The target is a probable TetR-family transcriptional regulator from Flavobacterium.

Target sequence: MKTKVSSRQQEIIEISGKILLEKGIKGLTTKALAAEMNFSESAIYRHFPSKEAILELLLNELYFSMSERLHALVNQDLHAKTNLELLFDSQFTFFSKNPHFVIAILSEGLIDESPSIQTIMLQLIQMKTGIIRQIIERGKAKNEINITIETDALIHIVISTFRMQMFKWKLAHFEFNNVEEGNKIMKTVLQLIEIKK

Starting nanobody (VHH), numbered sequentially along the chain: QWQLVESGGGLVQAGGSLRLSCTASGFTFSIPQMGWYRQTAGNEREWVAFIWSSGLAYYADSVKGRFTISRDNAKNTVYLQMNSLKPEDTAVYYCAAVAFSRSNPLTFKTYWGQGTPVTVSS

Backbone model:
Amino acid sequence: MKTKVSSRQQEIIEISGKILLEKGIKGLTTKALAAEMNFSESAIYRHFPSKEAILELLLNELYFSMSERLHALVNQDLHAKTNLELLFDSQFTFFSKNPHFVIAILSEGLIDESPSIQTIMLQLIQMKTGIIRQIIERGKAKNEINITIETDALIHIVISTFRMQMFKWKLAHFEFNNVEEGNKIMKTVLQLIEIKK
Amino acid sequence: QWQLVESGGGLVQAGGSLRLSCTASGFTFSIPQMGWYRQTAGNEREWVAFIWSSGLAYYADSVKGRFTISRDNAKNTVYLQMNSLKPEDTAVYYCAAVAFSRSNPLTFKTYWGQGTPVTVSS
Repeated sequence: MKTKVSSRQQEIIEISGKILLEKGIKGLTTKALAAEMNFSESAIYRHFPSKEAILELLLNELYFSMSERLHALVNQDLHAKTNLELLFDSQFTFFSKNPHFVIAILSEGLIDESPSIQTIMLQLIQMKTGIIRQIIERGKAKNEINITIETDALIHIVISTFRMQMFKWKLAHFEFNNVEEGNKIMKTVLQLIEIKK
Repeated sequence: QWQLVESGGGLVQAGGSLRLSCTASGFTFSIPQMGWYRQTAGNEREWVAFIWSSGLAYYADSVKGRFTISRDNAKNTVYLQMNSLKPEDTAVYYCAAVAFSRSNPLTFKTYWGQGTPVTVSS
């Protein structure tokens, strides 16, 4: 029973991603979802009465997949800069295969109007900052990262760099190689915070 | 003053069922997410399930297919139906509420109940 429900949710996630890529956030509706799945509107509406409910599903799936993937990348044996480079390469690679999540994340209007969307967005941010904090604090303790720069400021800089890069990529209609270009800018940022001897 | 009050724990034989409930009161804001965690002696608290106010629910792999989370938004109450219980499900079960303060929009908090013990005997 649970496996059937999970498979259905995965189909909804895939179809919603298609709608987001073709029609943007404005095209993501329960009606559009029902049409793509060949279901009645009432069958979909019972579980997804609004765009917010559909986005909630997408963002929760992003949370769980990202949490598992990023936690597995923490490696105490790596230089902190190298560990951060691997983390962001994994992020650019994931979103390059799943650009619809960029559209979902950058849906600013819904963030302002939905306590649920605000909550999952903050959970995503907290999960990512926690992982990045762990790597940065280790790097400071091992004399790999400049201890005079406040950890919260470093986290803000690297996350903001990533978000701006994703925004530019979305504005370009996902048409340039964001793994290559994103890693390039992130490597530059990480060079600026590294202790050089 | 806010409260989370759990109930429904107890002793049950393996293969049996229990239904936990947790009622939130005293919150002056909406609670977008509620859930259940569990803890055995000497171990960290482990996530079991959570549910959004929309009804969208998520489960840990260890309980998928056996546990069902639900909520009644009008009563601010979350339920955990635990079926096909195993001895390894023995733990203290904690209700969790995740709330977002409108006066501090960059912050969310997890609020915890006091826990309700569940013992599954062989």

All structures and binding outcomes described here come from computational prediction, and none is measured.

The Y58T mutant underperforms the starting design in silico. In the binder's CDR2, Y58 lies against target residues N60 and F64, whereas with threonine the nanobody cannot be placed reliably on the target. A short, branched side chain probably cannot cover the surface that an aromatic ring does. The starting design remains the template, meaning the best design so far and the one on which the next mutation is made.

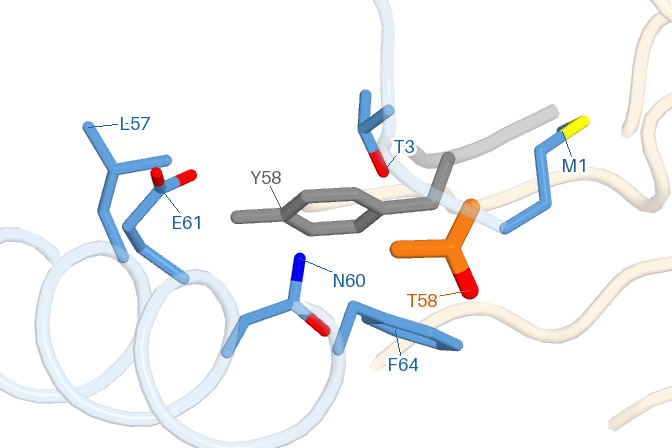
Binder mutation Y58T, with the old side chain in gray, the new one in orange, and target residues including L57, N60 and F64 in blue. In every panel, a dashed line is a polar contact in that particular model; the discussion ignores those that don't recur across predictions.

S54Q, also in CDR2, is predicted to be damaging. The binder's serine forms a hydrogen bond with target E56, and the glutamine mutant has no dependable binding mode. Glutamine can donate hydrogen bonds too, but its polar group sits much farther from the backbone, so it may overshoot a partner that serine reaches comfortably. The template keeps S54.

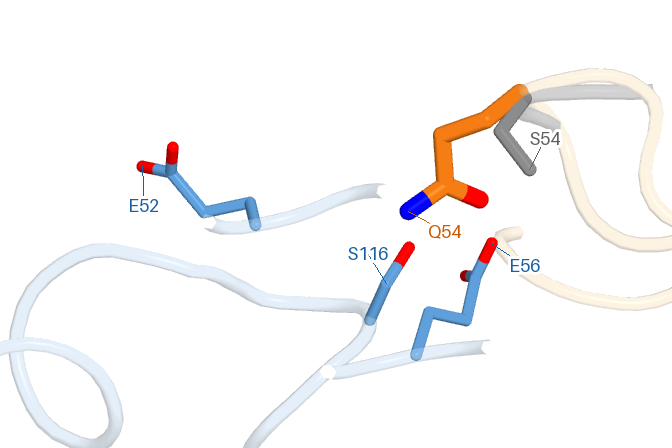
S54Q laid onto the template's pose, beside target E52, E56 and S116.

F108I, in CDR3, is predicted to be tolerated, with binding about unchanged. The binder's phenylalanine rests on L122, Q123 and Q126 along a target helix. Isoleucine keeps those contacts and adds target T119, which suggests that this patch has no particular need for an aromatic ring. With no clear gain, the mutation is not carried forward.

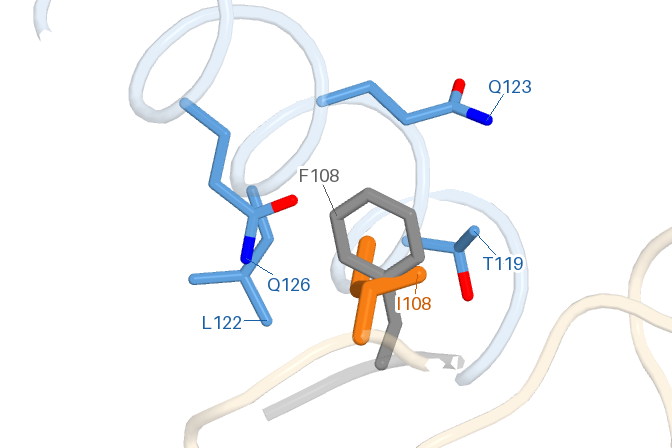
F108I with target T119, L122, Q123 and Q126.

With F100I, another CDR3 mutation, predicted binding is much stronger. Binder F100 contacts target Q118 and L122, while isoleucine sits against Q118 and T119 on the same helix. The side chain stays hydrophobic but becomes smaller and branched, and it may fit the helix surface more easily than a broad, rigid ring. The small shift in contacts does not by itself explain so large a gain. F100I becomes part of the template.

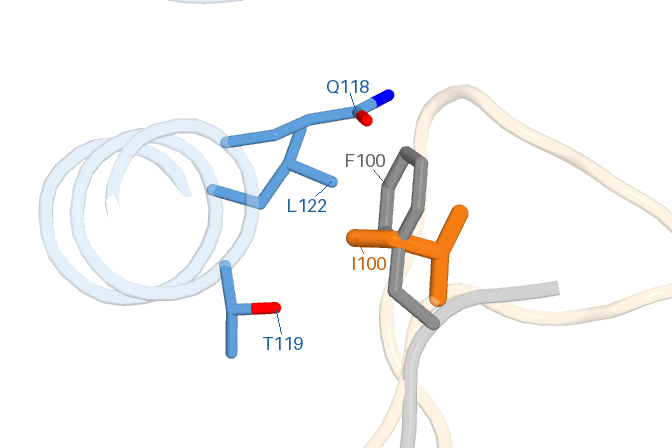
F100I with target Q118, T119 and L122.

The L56Y mutant underperforms this template in silico by a wide margin. In CDR2, the binder's leucine lies against target E56 and L57. Tyrosine trades those contacts for target F48 and A53, plus a hydrogen bond to the backbone of target H47. Elsewhere, binder W47 picks up target M1 and binder I100 picks up target L122. The longer ring may not fit where leucine sits, and the new contacts evidently do not compensate. L56 stays.

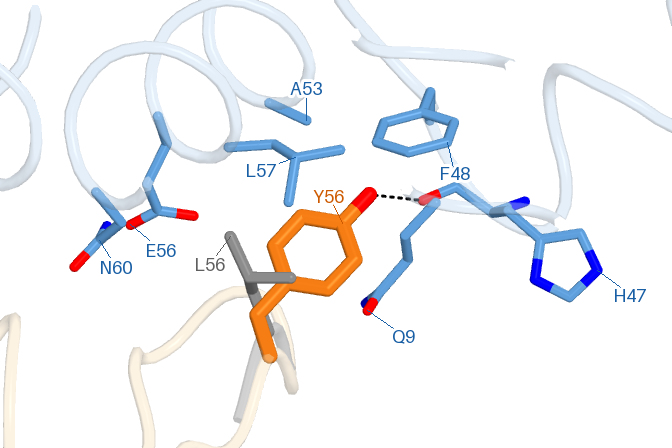
L56Y among target residues including H47, F48, A53, E56 and L57.

W52Y is predicted to be highly damaging. Binder W52, in CDR2, spans two helical stretches of the target, touching E56 and N60 on one and S116, T119 and I120 on the other, and it hydrogen-bonds to N60. Tyrosine retains that bond and the contacts with E56, N60 and I120, but loses S116 and T119. Binder I100 also loses target T119. The likely reason is that a single ring cannot bridge the site as fully as tryptophan's fused rings, so preserving the hydrogen bond is not enough. The template is unchanged.

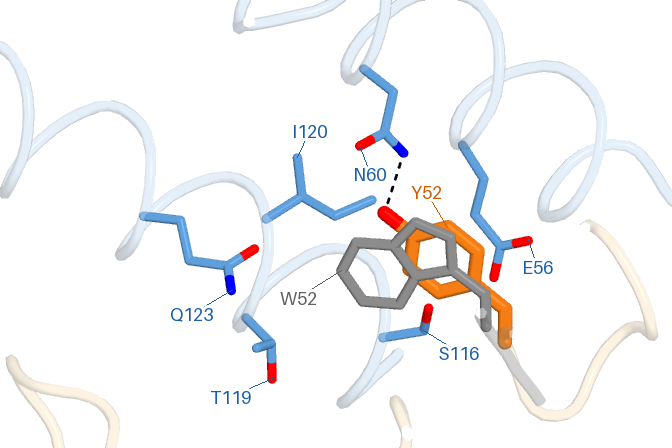
W52Y with target E56, N60, S116, T119, I120 and Q123.

Y58A makes predicted binding far weaker. Alanine removes the binder ring that meets target N60 and F64, and no trustworthy complex emerges for the mutant. As with threonine, the loss plausibly reflects missing surface against F64, since a methyl group offers very little reach. The mutation is dropped.

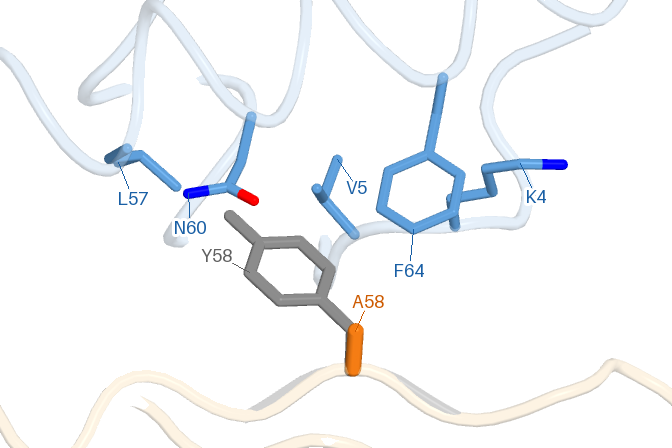
Y58A laid onto the template's pose, near target K4, V5, L57, N60 and F64.

For S54K, predicted binding is far weaker than the template's. A lysine might be expected to replace the serine's hydrogen bond to target E56 with a salt bridge, but the mutant's position on the target is too uncertain to support any such pairing. Opposite charge seems of little use here, perhaps because the long side chain lacks room. Serine is retained.

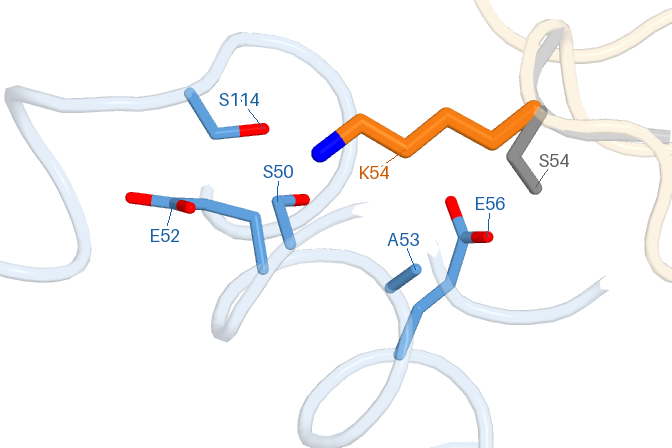
S54K laid onto the template's pose, near target S50, E52, A53, E56 and S114.

S54H greatly underperforms in silico, and the template stays as it is. Histidine puts a polar ring in place of the hydroxyl that bonds to target E56, and the prediction does not settle on a bound arrangement. Glutamine, lysine and histidine differ in charge and shape, yet all are larger than serine, which points to size as the shared problem at binder position 54.

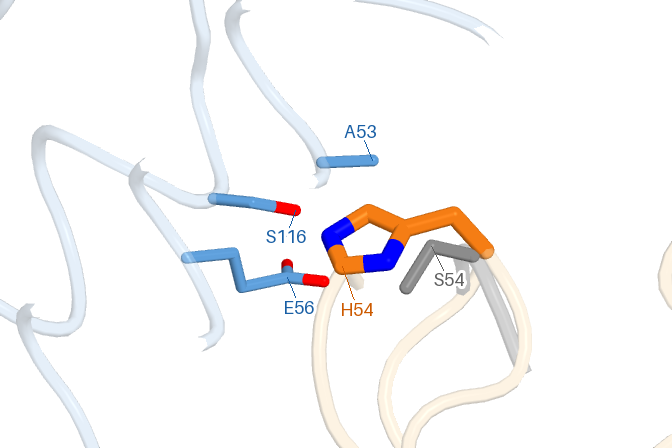
S54H laid onto the template's pose, near target A53, E56 and S116.

Y58I is predicted to be severely damaging and is not kept. The binder's tyrosine covers target N60 and F64, but the isoleucine mutant cannot be positioned well enough to assign contacts. Because isoleucine is a substantial nonpolar residue, hydrophobicity alone appears insufficient. Together with threonine and alanine, it suggests a need for the reach and flat face of an aromatic ring.

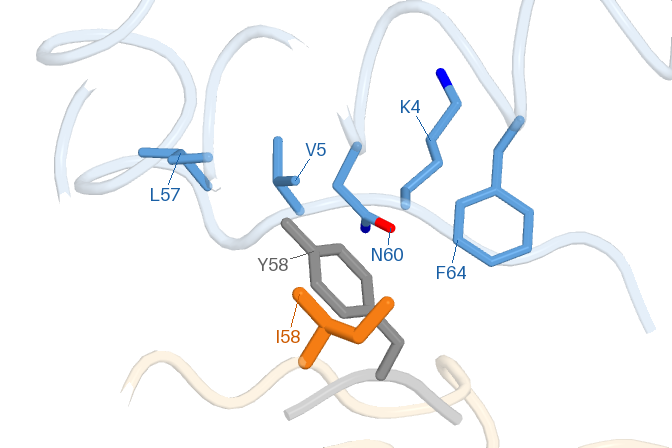
Y58I with target K4, V5, L57, N60 and F64.

The F108A mutant outperforms the template in silico. The binder gives up the ring's contacts with target L122, Q123 and Q126, and the backbone of A108 forms a hydrogen bond to Q126 instead. Binder I100 also shifts from target T119 to L122, so its T119 contact appears dispensable. Removing bulk may let the CDR3 backbone approach the helix, which would fit the neutral result for the still bulky isoleucine at position 108. The template is now F100I+F108A.

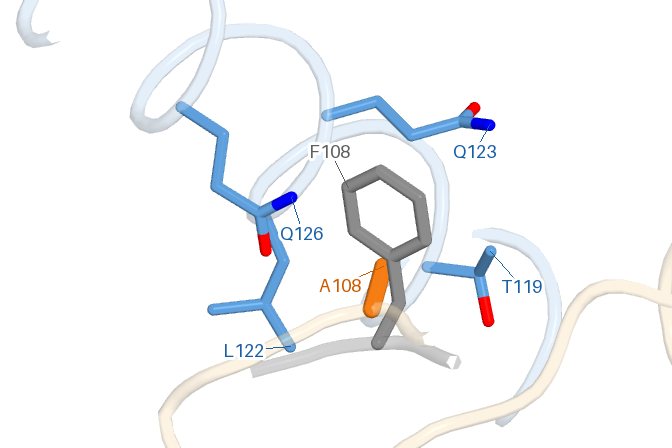
F108A with target T119, L122, Q123 and Q126.

With W52T, predicted binding falls sharply. Threonine touches and hydrogen-bonds to target E56, but the tryptophan's bond to target N60 is gone, along with its contacts with N60, S116, T119 and I120. A small polar residue serves only one edge of this site and probably leaves a gap across the rest. The template keeps W52.

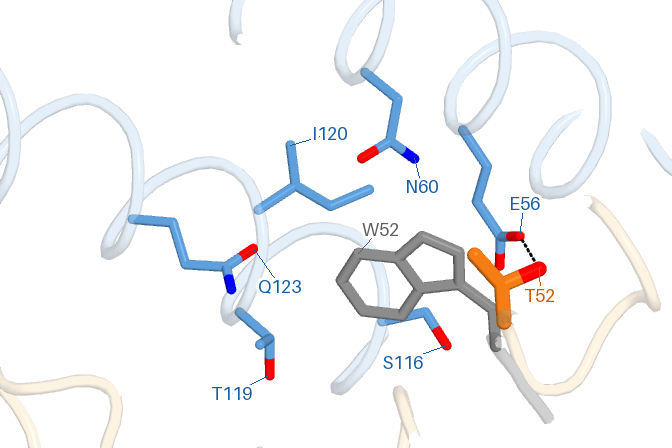
W52T with target E56, N60, S116, T119, I120 and Q123.

W52Y, this time made on the F100I+F108A template, again underperforms heavily in silico. As before, tyrosine holds target E56, N60 and I120 and the hydrogen bond to N60, while missing S116 and T119. Here it is binder P32, in CDR1, that also loses target T119. The similar result on two templates suggests that the change at binder position 108 does not relieve the need for the larger ring system, and tryptophan stays.

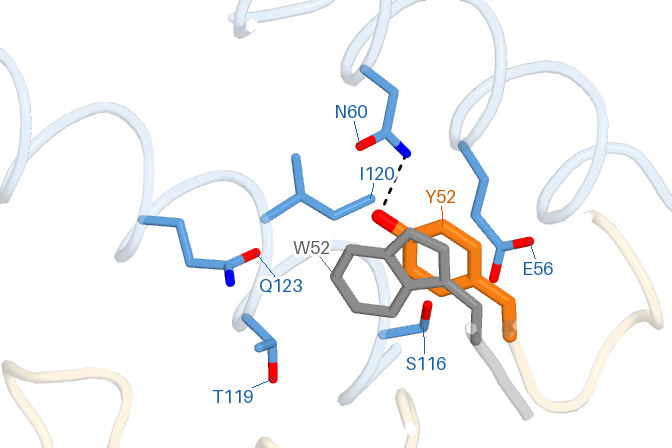
W52Y on the F100I+F108A template, with target E56, N60, S116, T119, I120 and Q123.

Q33T, in CDR1, is predicted to be very damaging. Binder Q33 only grazes target Q123 in the current template, although the two share a hydrogen bond in the starting design. The threonine mutant yields no reliable docking arrangement. So light a contact does not explain the size of the loss, though threonine may be too short to reach Q123, or its branching may disturb the loop. Q33 is retained.

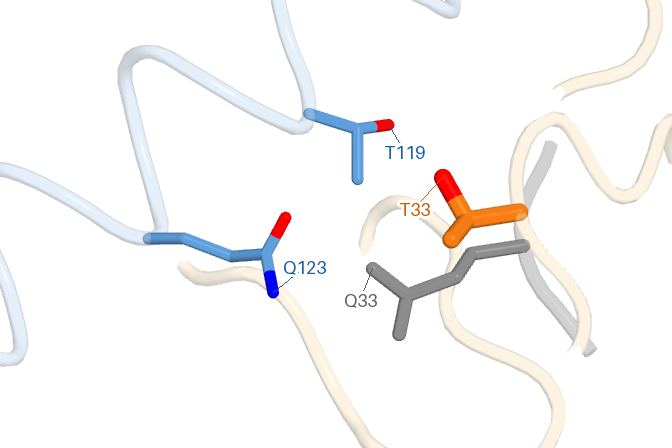
Q33T with target T119 and Q123.

L106F leaves predicted binding essentially unchanged. At this CDR3 position, leucine and phenylalanine both make only glancing contact with target L122 and Q126. The side chain probably lies at the rim of the interface, where a ring finds room but little extra surface to cover. The template keeps leucine.

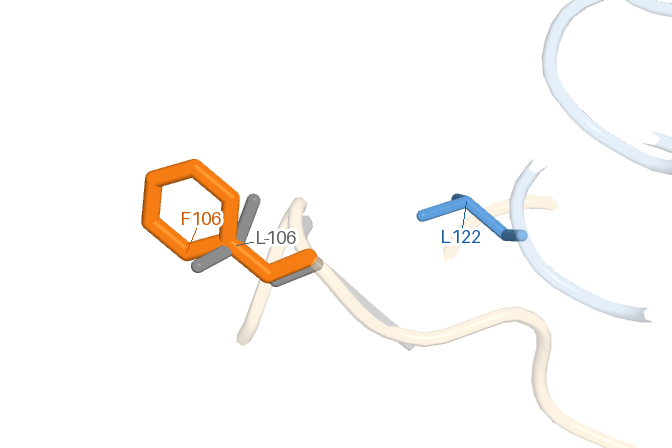
L106F beside target L122.

Y58F is predicted to be advantageous. Phenylalanine lies against target N60 and F64 just as the binder's tyrosine does, and unlike threonine, alanine and isoleucine it preserves the aromatic ring. These unchanged contacts do not account for the gain. One possibility is that the tyrosine hydroxyl loses some access to water on binding without finding a good partner, a cost that phenylalanine avoids. The mutation joins the template.

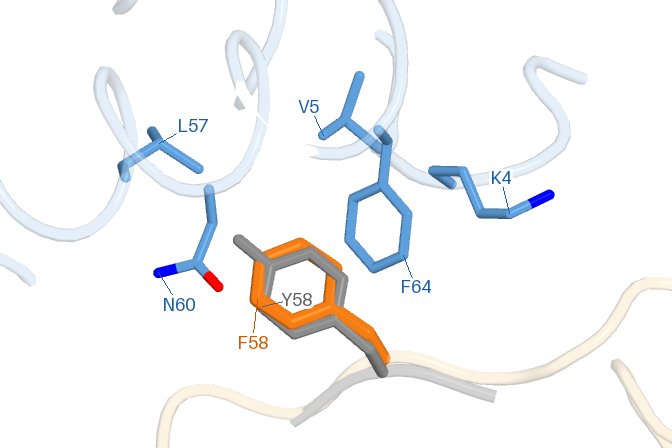
Y58F with target K4, V5, L57, N60 and F64.

The best design of the series is Y58F+F100I+F108A. Its predicted binding is far stronger than the starting design's, and its interface is modelled with confidence.

Final sequence: QWQLVESGGGLVQAGGSLRLSCTASGFTFSIPQMGWYRQTAGNEREWVAFIWSSGLAFYADSVKGRFTISRDNAKNTVYLQMNSLKPEDTAVYYCAAVAISRSNPLTAKTYWGQGTPVTVSS

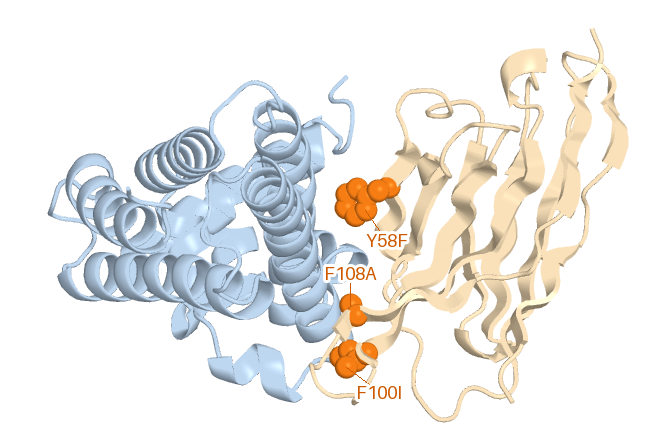
The whole final complex, with the target in pale blue, the binder in pale orange, and the side chains changed by Y58F+F100I+F108A as orange spheres.

Against this target, the predictions favor a binder anchored by CDR2. Binder position 52 does best with tryptophan, which bridges from target E56 and N60 to S116, T119 and I120 while hydrogen-bonding to N60. Position 54 favors a small hydrogen-bond donor, serine, for target E56, and position 56 favors leucine over tyrosine against target E56 and L57. Position 58 calls for an aromatic ring, preferably phenylalanine, which joins binder W47 and F50 around target F64. In the final model, binder P32 also rests on target P115, S116 and T119, and target K4 touches framework W47 and forms a salt bridge with framework D61, though no mutant tests these binder residues.

Along the target helix from Q118 to Q126, the predictions favor glutamine at binder position 33 to meet target Q123, and compact side chains in CDR3. These are isoleucine at 100, against target Q118 and L122, and alanine at 108, whose backbone bonds to target Q126. Binder position 106 accepts either leucine or phenylalanine. The changes to avoid in the binder, by these predictions, are shrinking W52, enlarging S54, putting tyrosine at 56, removing the ring at 58 and shortening Q33 to threonine.